# Designing an antibody for a WYL domain surface of mixed charge

The target is a WYL domain-containing protein from Burkholderiales, and the binder is an antibody Fv with one heavy-chain and one light-chain variable domain. The site poses a chemical problem: arginines and acids sit close together on neighbouring strands, with a proline and a few nonpolar side chains between them. A binder must match each charge with its opposite while still burying enough greasy surface. Everything here, structures and outcomes alike, is computed; no experiment stands behind it.

Target sequence: MRRRKHIKLRLQYSDAQDQPSERTVRPLGCFYWGKVWTLVAWCEARHAFRSFRIDRMVEVQAVEGAGGAFRDEPGKTLADFLRSVLPIDEQARFLPYFE

Starting design: VH: EVQLVQSGPELKKPGASVKVSCKASGYNLTKLVLNWVRQAPGQGLEWMGWISFKKGKKTYADDFKGRFVFSLDTSVSTAYLQISSLKAEDTAVYYCERWFFSRNWGQGTLVTVSS VL: DIQVTQSPSSLSASVGDRVTITCITSTDIVDEFNWYQQKPGKVPKLLISGVTVLEPGVPSRFSGSGSGTDFTLTISSLQPEDVATYYCLQHHGTRKTFGQGTKVEIK

The two are predicted to dock like this:
Amino acid sequence: MRRRKHIKLRLQYSDAQDQPSERTVRPLGCFYWGKVWTLVAWCEARHAFRSFRIDRMVEVQAVEGAGGAFRDEPGKTLADFLRSVLPIDEQARFLPYFE
Amino acid sequence: EVQLVQSGPELKKPGASVKVSCKASGYNLTKLVLNWVRQAPGQGLEWMGWISFKKGKKTYADDFKGRFVFSLDTSVSTAYLQISSLKAEDTAVYYCERWFFSRNWGQGTLVTVSS
Amino acid sequence: DIQVTQSPSSLSASVGDRVTITCITSTDIVDEFNWYQQKPGKVPKLLISGVTVLEPGVPSRFSGSGSGTDFTLTISSLQPEDVATYYCLQHHGTRKTFGQGTKVEIK
């Protein structure tokens, strides 16, 4: 809304066993889960939605240049994520706020 | 931005040991993971493994388990690669580089093993 | 470890030629795939990350493509300053594997 252009992120992520990984993702939104914030993203390489704990994101870097920009694609949006994880009775309640 | 400065070239005889240093600056060490990479003369890059400054957690590539040991001295912001029982085929340039997309490389340390 | 086979090992081409370098992984990788350039006497430099994403300052004649096990670096119009050895890197999970390298020369 304030930003018309979405930017991909490069992440250094540390899993629960302190194993590092590096990912390039489309960030879709952040959610609070009682004690932790997570980033929901579309993972290009895995062709899937992924959730990342923000406190485990050791490094975050915006992908600059033409290859870093993205637009919402059908099937790869925050609304699509919510549709895949919310019970149907919760979907009518929340989805109109994310379309 | 992290800067990585490595120790100077080494000339060693077979059977000796060498310890290559890599001093890091300009970055929060608790976030730093370093790869070690080998390049024999005229050959390609070989990933040797990584070490994390956070708690010294490390992993070796399969071909580098044994004579190759990674270590840290966090008091001087330095990582080390030690190679024991040196062989002629250990002659190579050894790089330390930032694990994060391998974007920041040390200048390399030439280790020459010659009779 | 995931094995990476890079081809060709060397090539010689004229200025202006299209150059293609290929890397094949031993398994489908789920994470990142990068390309590096190493000019003679220099340290390796990241060109492309995330299969397709050019680093800032990399000329647009460089491009990356691929999926699954097959990945390609293309130089659309080879220039004299592109003389270098090129390496791919798979970085799935915590472990990494470089391709053997491709030495690119001008005829």

Residues are numbered sequentially along each chain shown, not by an antibody scheme. In the starting model, heavy-chain Trp99, Phe100 and Phe101 cover the target strands around Arg10, Gln12, Pro20 and Glu22. Light-chain acids face target Arg10, Arg23 and Arg46, and light-chain Lys96 pairs with target Glu22. Each round below modifies the best design so far, called the reference.

1. **Problem:** Can light-chain Glu32, in CDR-L1, be shortened with the replacement E32D?
Solution: Predicted affinity is essentially unchanged, and the reference stays. Glu32 lies against target Glu22, Arg23 and Thr24, and its side chain hydrogen-bonds to the backbone of Thr24. The modelled Asp32 forms a salt bridge with target Arg23 instead. One polar contact probably makes up for the other, since the negative charge is kept.

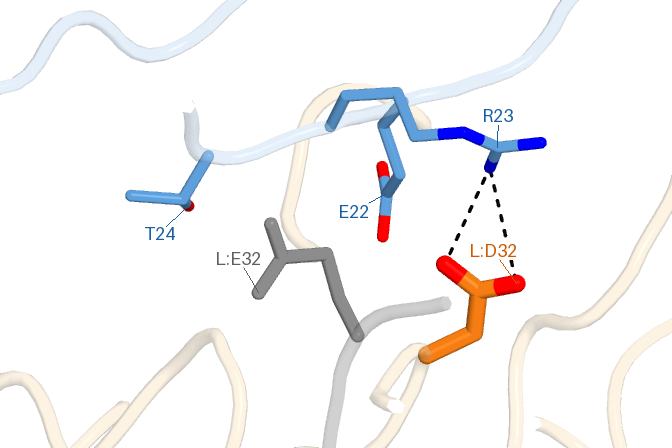
Light-chain E32D with target Glu22, Arg23 and Thr24; the old side chain is gray, the new one orange and the target's residues blue. Dashes in these pictures mark polar contacts in a single prediction; the text goes by what most predictions agree on, which may be fewer bonds.

2. **Problem:** What do two leucines do in the CDR3 loops, with heavy-chain F100L and light-chain T94L made together?
Solution: The pair is predicted to bind far more weakly, so neither replacement is kept. In the reference, Phe100 covers target Arg10, Leu11, Gln12, Glu59 and Gln61, while Thr94 touches Gln19 and Pro20. The variant gives no reliable model of the complex. Loss of the broad aromatic ring may contribute, but this round cannot divide the blame.

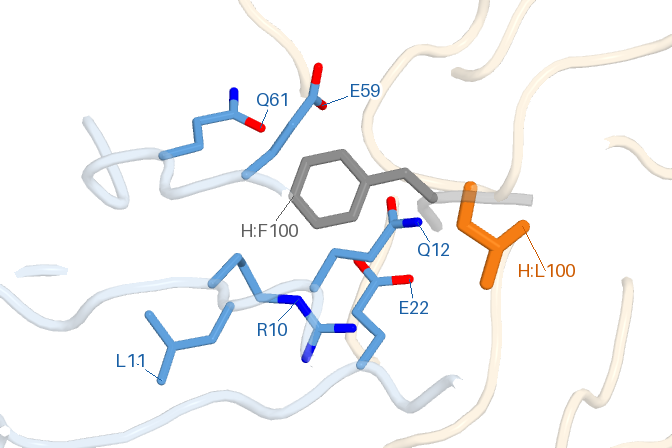
Heavy-chain F100L with target Arg10, Leu11, Gln12, Glu22, Glu59 and Gln61.

3. **Problem:** Does a large aromatic side chain suit light-chain position 32, as in E32W?
Solution: This variant is predicted to bind more weakly, and the reference stands. Glu32 offers a negative charge beside target Arg23 and a hydrogen bond to the backbone of Thr24. Tryptophan is bulky and uncharged, which probably fits this polar spot poorly, although the model is too uncertain to show its contacts.

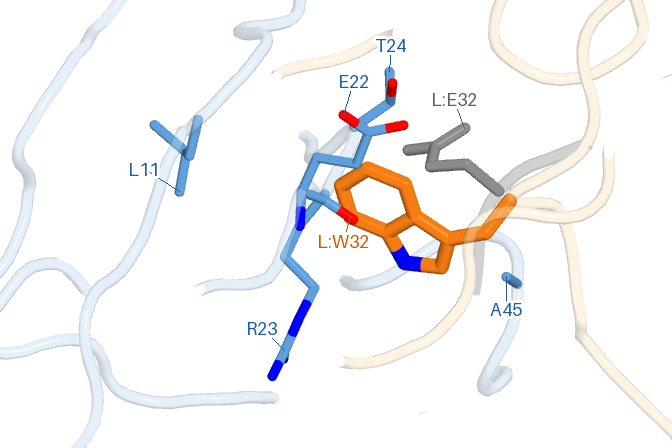
Light-chain E32W, laid onto the earlier design's pose, with target Leu11, Glu22, Arg23, Thr24 and Ala45.

4. **Problem:** Can light-chain Val30, also in CDR-L1, become a proline through V30P?
Solution: Predicted affinity holds level, and the reference is kept. Val30 rests on target Arg46, whereas Pro30 rests on neighbouring Ala45. One small nonpolar contact replaces another, which may be why little changes.

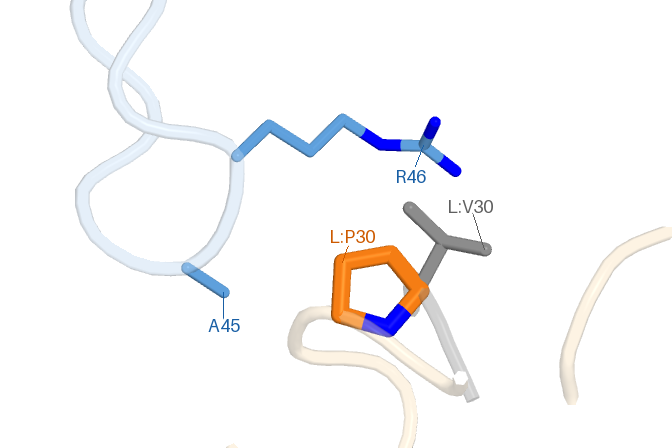
Light-chain V30P with target Ala45 and Arg46.

5. **Problem:** What follows when heavy-chain Trp99, in CDR-H3, is trimmed to a smaller aromatic ring by W99F?
Solution: The variant is predicted to bind more tightly and becomes the new reference. Trp99 covers target Gln12, Pro20, Ser21 and Glu22; Phe99 keeps all of these but Gln12. Nearby, heavy-chain Val33 now reaches Pro20 and heavy-chain Trp50 reaches Gln19. The smaller ring possibly leaves room for these neighbours to settle against the target.

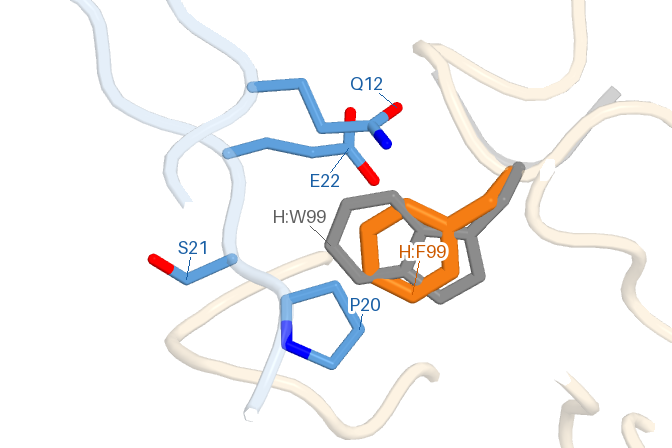
Heavy-chain W99F with target Gln12, Pro20, Ser21 and Glu22.

6. **Problem:** With Phe99 in place, how does E32D in the light chain fare on a second attempt?
Solution: It again makes no real difference to predicted affinity, and the reference remains. Glu32 now leans on target Ala45, while Asp32 only grazes Glu22 and Arg23. Small gains and losses elsewhere, including a new contact from heavy-chain Phe101 to Arg23, may roughly cancel.

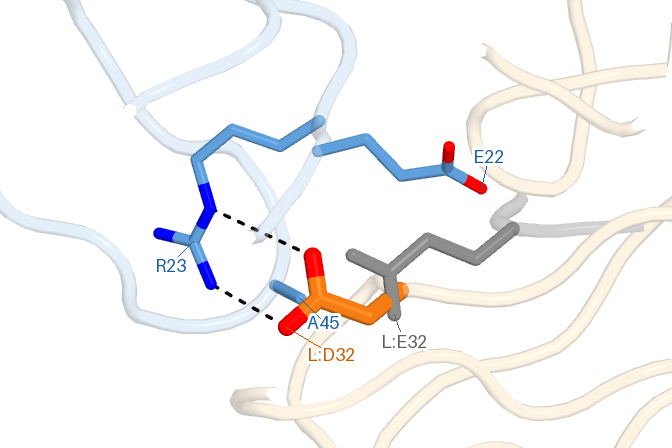
Light-chain E32D with target Glu22, Arg23 and Ala45.

7. **Problem:** Can CDR-L3 carry two tyrosines, with light-chain H91Y and T94Y made together?
Solution: Predicted affinity is about the same, so the reference is unchanged. His91 and Tyr91 both lie against target Glu22. Thr94 only brushes Gln19, Pro20 and Ser21, while Tyr94 sits more firmly on Gln19 and Pro20. The added aromatic surface brings no clear benefit, and the contacts do not explain why.

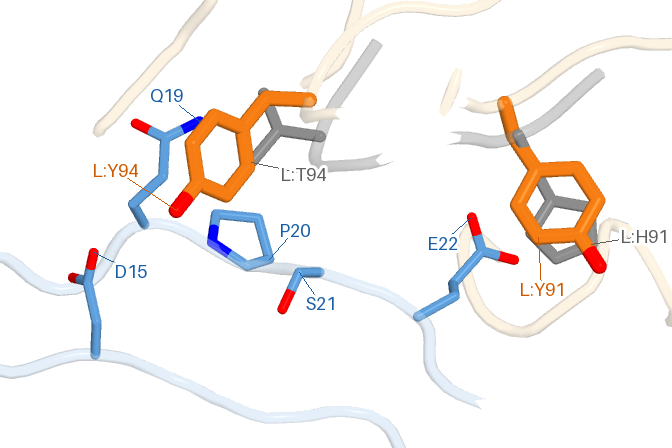
Light-chain H91Y and T94Y with target Asp15, Gln19, Pro20, Ser21 and Glu22.

8. **Problem:** Can a polar ring stand in for heavy-chain Phe100, in CDR-H3, through F100H?
Solution: This replacement is predicted to bind more weakly and is dropped. Phe100 spans target Arg10, Gln12, Glu59 and Gln61, but His100 keeps only Gln12. Heavy-chain Tyr27 also loses its hydrogen bond to Glu59. A smaller, more polar ring probably covers this patch less well.

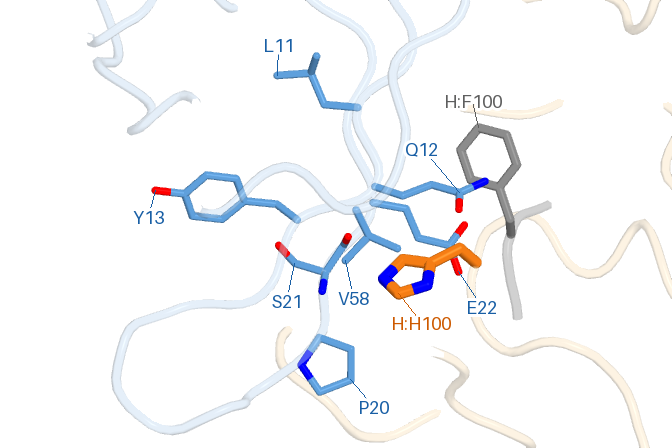
Heavy-chain F100H with target Leu11, Gln12, Tyr13, Pro20, Ser21, Glu22 and Val58.

9. **Problem:** Is the positive charge of heavy-chain Arg98, in CDR-H3, needed, or will R98Y do?
Solution: There is no meaningful shift in predicted affinity, and the reference stays. Arg98 forms a salt bridge with target Glu59; Tyr98 merely skims Gln12 and Glu59. New contacts from heavy-chain Phe99 to Gln12 and Phe100 to Leu11 may compensate.

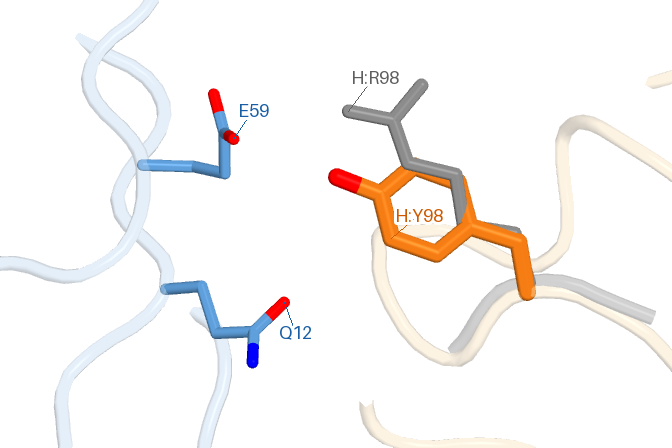
Heavy-chain R98Y with target Gln12 and Glu59.

10. **Problem:** What if light-chain position 91 takes a plain phenyl ring, with H91F and T94Y made together?
Solution: The outcome is level once more, and the reference is retained. Phe91 lies against target Glu22 just as His91 does, and Tyr94 rests on Gln19, Pro20 and Ser21. Neither ring at 91 offers a full charge to answer Glu22, which may be why contact alone adds little.

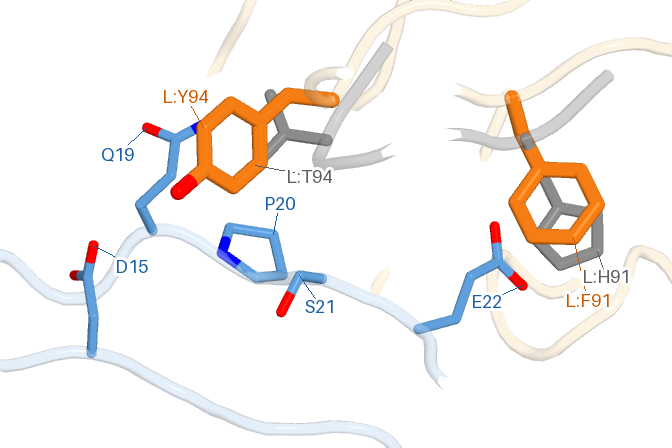
Light-chain H91F and T94Y with target Asp15, Gln19, Pro20, Ser21 and Glu22.

11. **Problem:** Can two charged side chains change shape but keep their sign, with heavy-chain R103K in CDR-H3 and light-chain E55D in CDR-L2?
Solution: Together they are predicted to bind more tightly, and both pass into the new reference. Glu55 scarcely meets target Arg10, whereas Asp55 forms a salt bridge with it. Lys103 gives up Arg103's hydrogen bond to Gln61 and still sits near Arg10, a like charge. The new salt bridge is a plausible source of the gain, but the two were not tested apart.

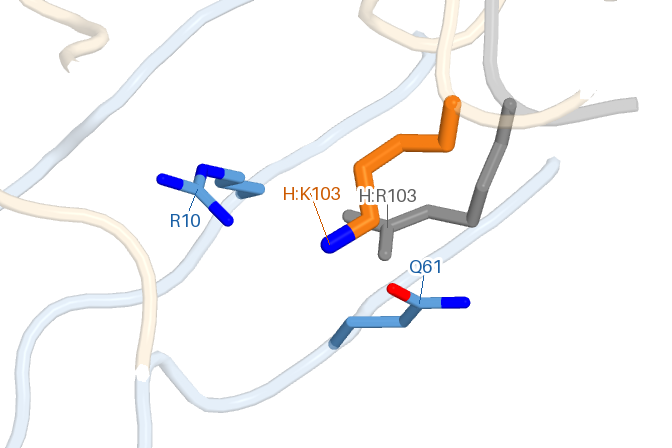
Heavy-chain R103K with target Arg10 and Gln61.

12. **Problem:** Would an aromatic side chain serve better than light-chain Asp31, in CDR-L1, as in D31Y?
Solution: Predicted affinity decreases, so Asp31 stays in the reference. Asp31 rests on target Ala45, while Tyr31 moves onto Thr24 and Glu44. Light-chain Val53 also loses contact with Lys8 and Thr24. The swap removes a negative charge from a neighbourhood containing Arg23 and Arg46, a likely disadvantage.

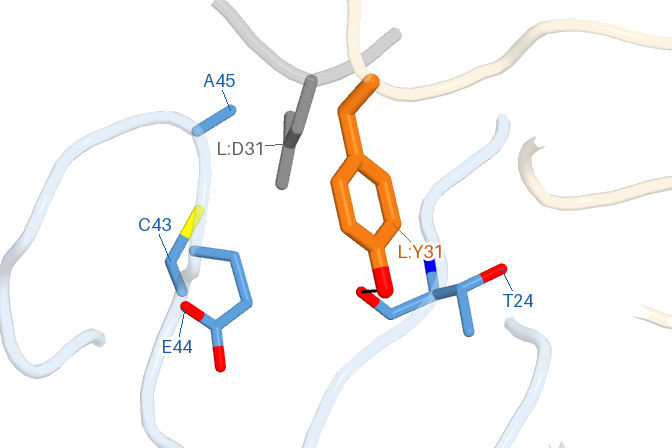
Light-chain D31Y with target Thr24, Cys43, Glu44 and Ala45.

13. **Problem:** How does heavy-chain F100H behave in the updated reference when light-chain T94M comes with it?
Solution: The pair is predicted to bind far more weakly, and the reference is untouched. Phe100 covers target Arg10, Leu11, Gln12, Glu59 and Gln61, and Thr94 hydrogen-bonds to the backbone of Pro20. No dependable model of the variant emerges. The histidine probably hurts, as it did alone, but the share due to Met94 is unknown.

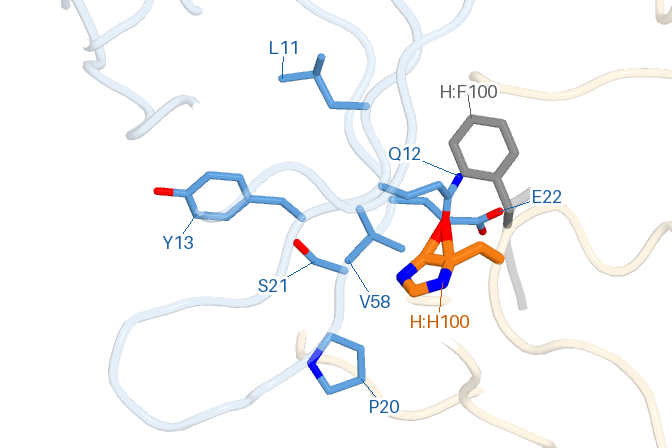
Heavy-chain F100H with target Leu11, Gln12, Tyr13, Pro20, Ser21, Glu22 and Val58.

14. **Problem:** Can CDR-L2 take a larger aliphatic and a neutral polar group, with light-chain V53I and D55Q together?
Solution: The double variant is predicted to bind more weakly, and neither replacement goes forward. Val53 touches target Lys8, Thr24 and Val63; Ile53 keeps Val63, adds Gly67 and loses the other two. Gln55 can only hydrogen-bond to Arg10, where Asp55 forms a salt bridge. Losing that charge may matter, though Ile53 could also be responsible.

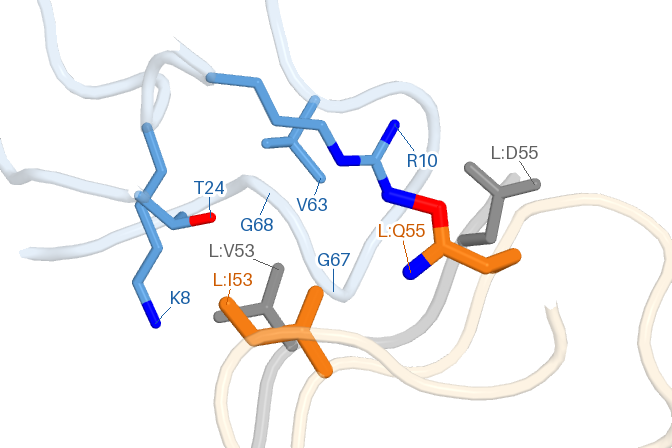
Light-chain V53I and D55Q with target Lys8, Arg10, Thr24, Val63, Gly67 and Gly68.

15. **Problem:** What if light-chain V53I is paired with T94Y instead, leaving Asp55 alone?
Solution: Predicted affinity falls again, and the reference holds. Ile53 now touches only target Gly67, missing Lys8, Thr24 and Val63. Tyr94 lies on Gln19 but loses Thr94's hydrogen bond to the backbone of Pro20. Either change could contribute to the loss.

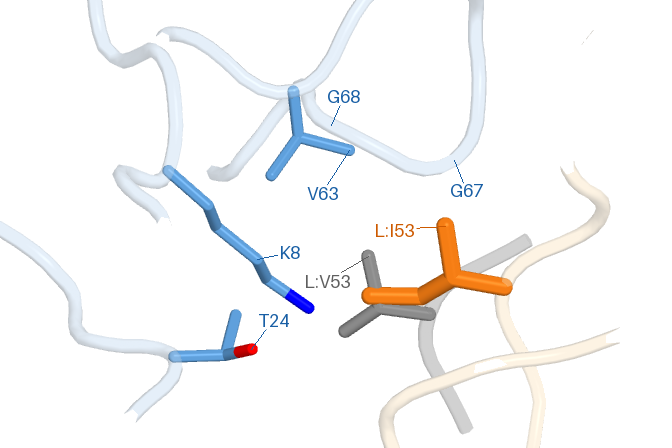
Light-chain V53I with target Lys8, Thr24, Val63, Gly67 and Gly68.

16. **Problem:** What does a positively charged side chain do at light-chain position 91, in CDR-L3, through H91K?
Solution: The variant is predicted to bind far more tightly and becomes the reference. His91 only lies against target Glu22; Lys91 keeps that contact and adds a salt bridge. Light-chain Asp31 also gains a salt bridge with Arg46, while light-chain Asn34 loses its hydrogen bond to Glu22. Opposite charges meeting at Glu22 are the likeliest reason.

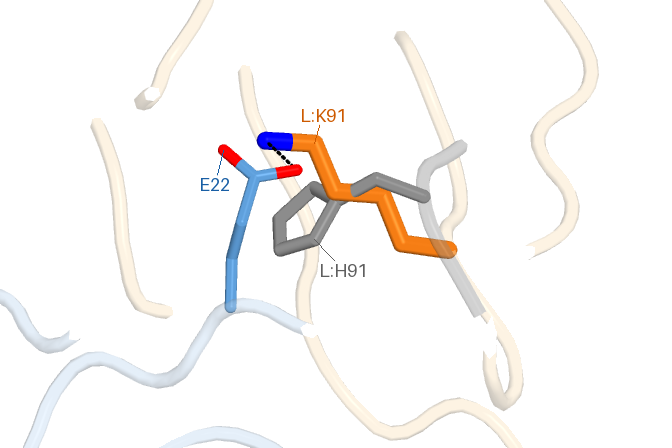
Light-chain H91K with target Glu22.

The last reference is the best design overall. It carries heavy-chain W99F and R103K with light-chain E55D and H91K, and is predicted to bind far more tightly than the starting design.

Final design: VH: EVQLVQSGPELKKPGASVKVSCKASGYNLTKLVLNWVRQAPGQGLEWMGWISFKKGKKTYADDFKGRFVFSLDTSVSTAYLQISSLKAEDTAVYYCERFFFSKNWGQGTLVTVSS VL: DIQVTQSPSSLSASVGDRVTITCITSTDIVDEFNWYQQKPGKVPKLLISGVTVLDPGVPSRFSGSGSGTDFTLTISSLQPEDVATYYCLQKHGTRKTFGQGTKVEIK

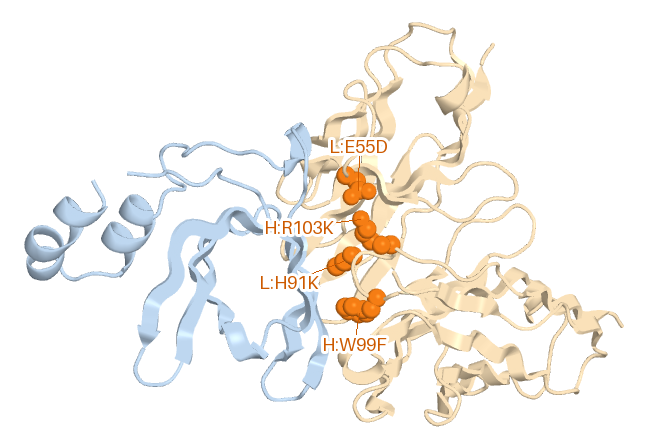
The whole final complex, with the target pale blue, the binder pale orange and the side chains that differ from the start shown as orange spheres.

**What this target wants from a binder**

The predictions favor an aromatic core in CDR-H3. Heavy-chain position 100 wants phenylalanine: histidine alone weakens predicted binding, and leucine appears only in a much weaker pair. At position 99, phenylalanine is preferred to tryptophan.

Around that core, charge should answer charge. Target Glu22 favors lysine at light-chain position 91, beside Lys96, while tyrosine or phenylalanine at 91, each tried with T94Y, gives no gain. Target Arg10 appears to favor aspartate at light-chain position 55, though that evidence comes from paired replacements. Aspartate suits light-chain position 31 better than tyrosine, and position 32 accepts either acid but not tryptophan.

Not every contact matters equally: losing the salt bridge from heavy-chain Arg98 costs nothing noticeable, and light-chain position 30 tolerates valine or proline. Valine at light-chain position 53 and threonine at 94 look like safe choices, since isoleucine at 53 appears only in weaker pairs and no replacement at 94 has brought a gain. Above all, avoid shrinking or polarizing the Phe100 contact, and avoid neutral bulk where an acid faces the target's arginines.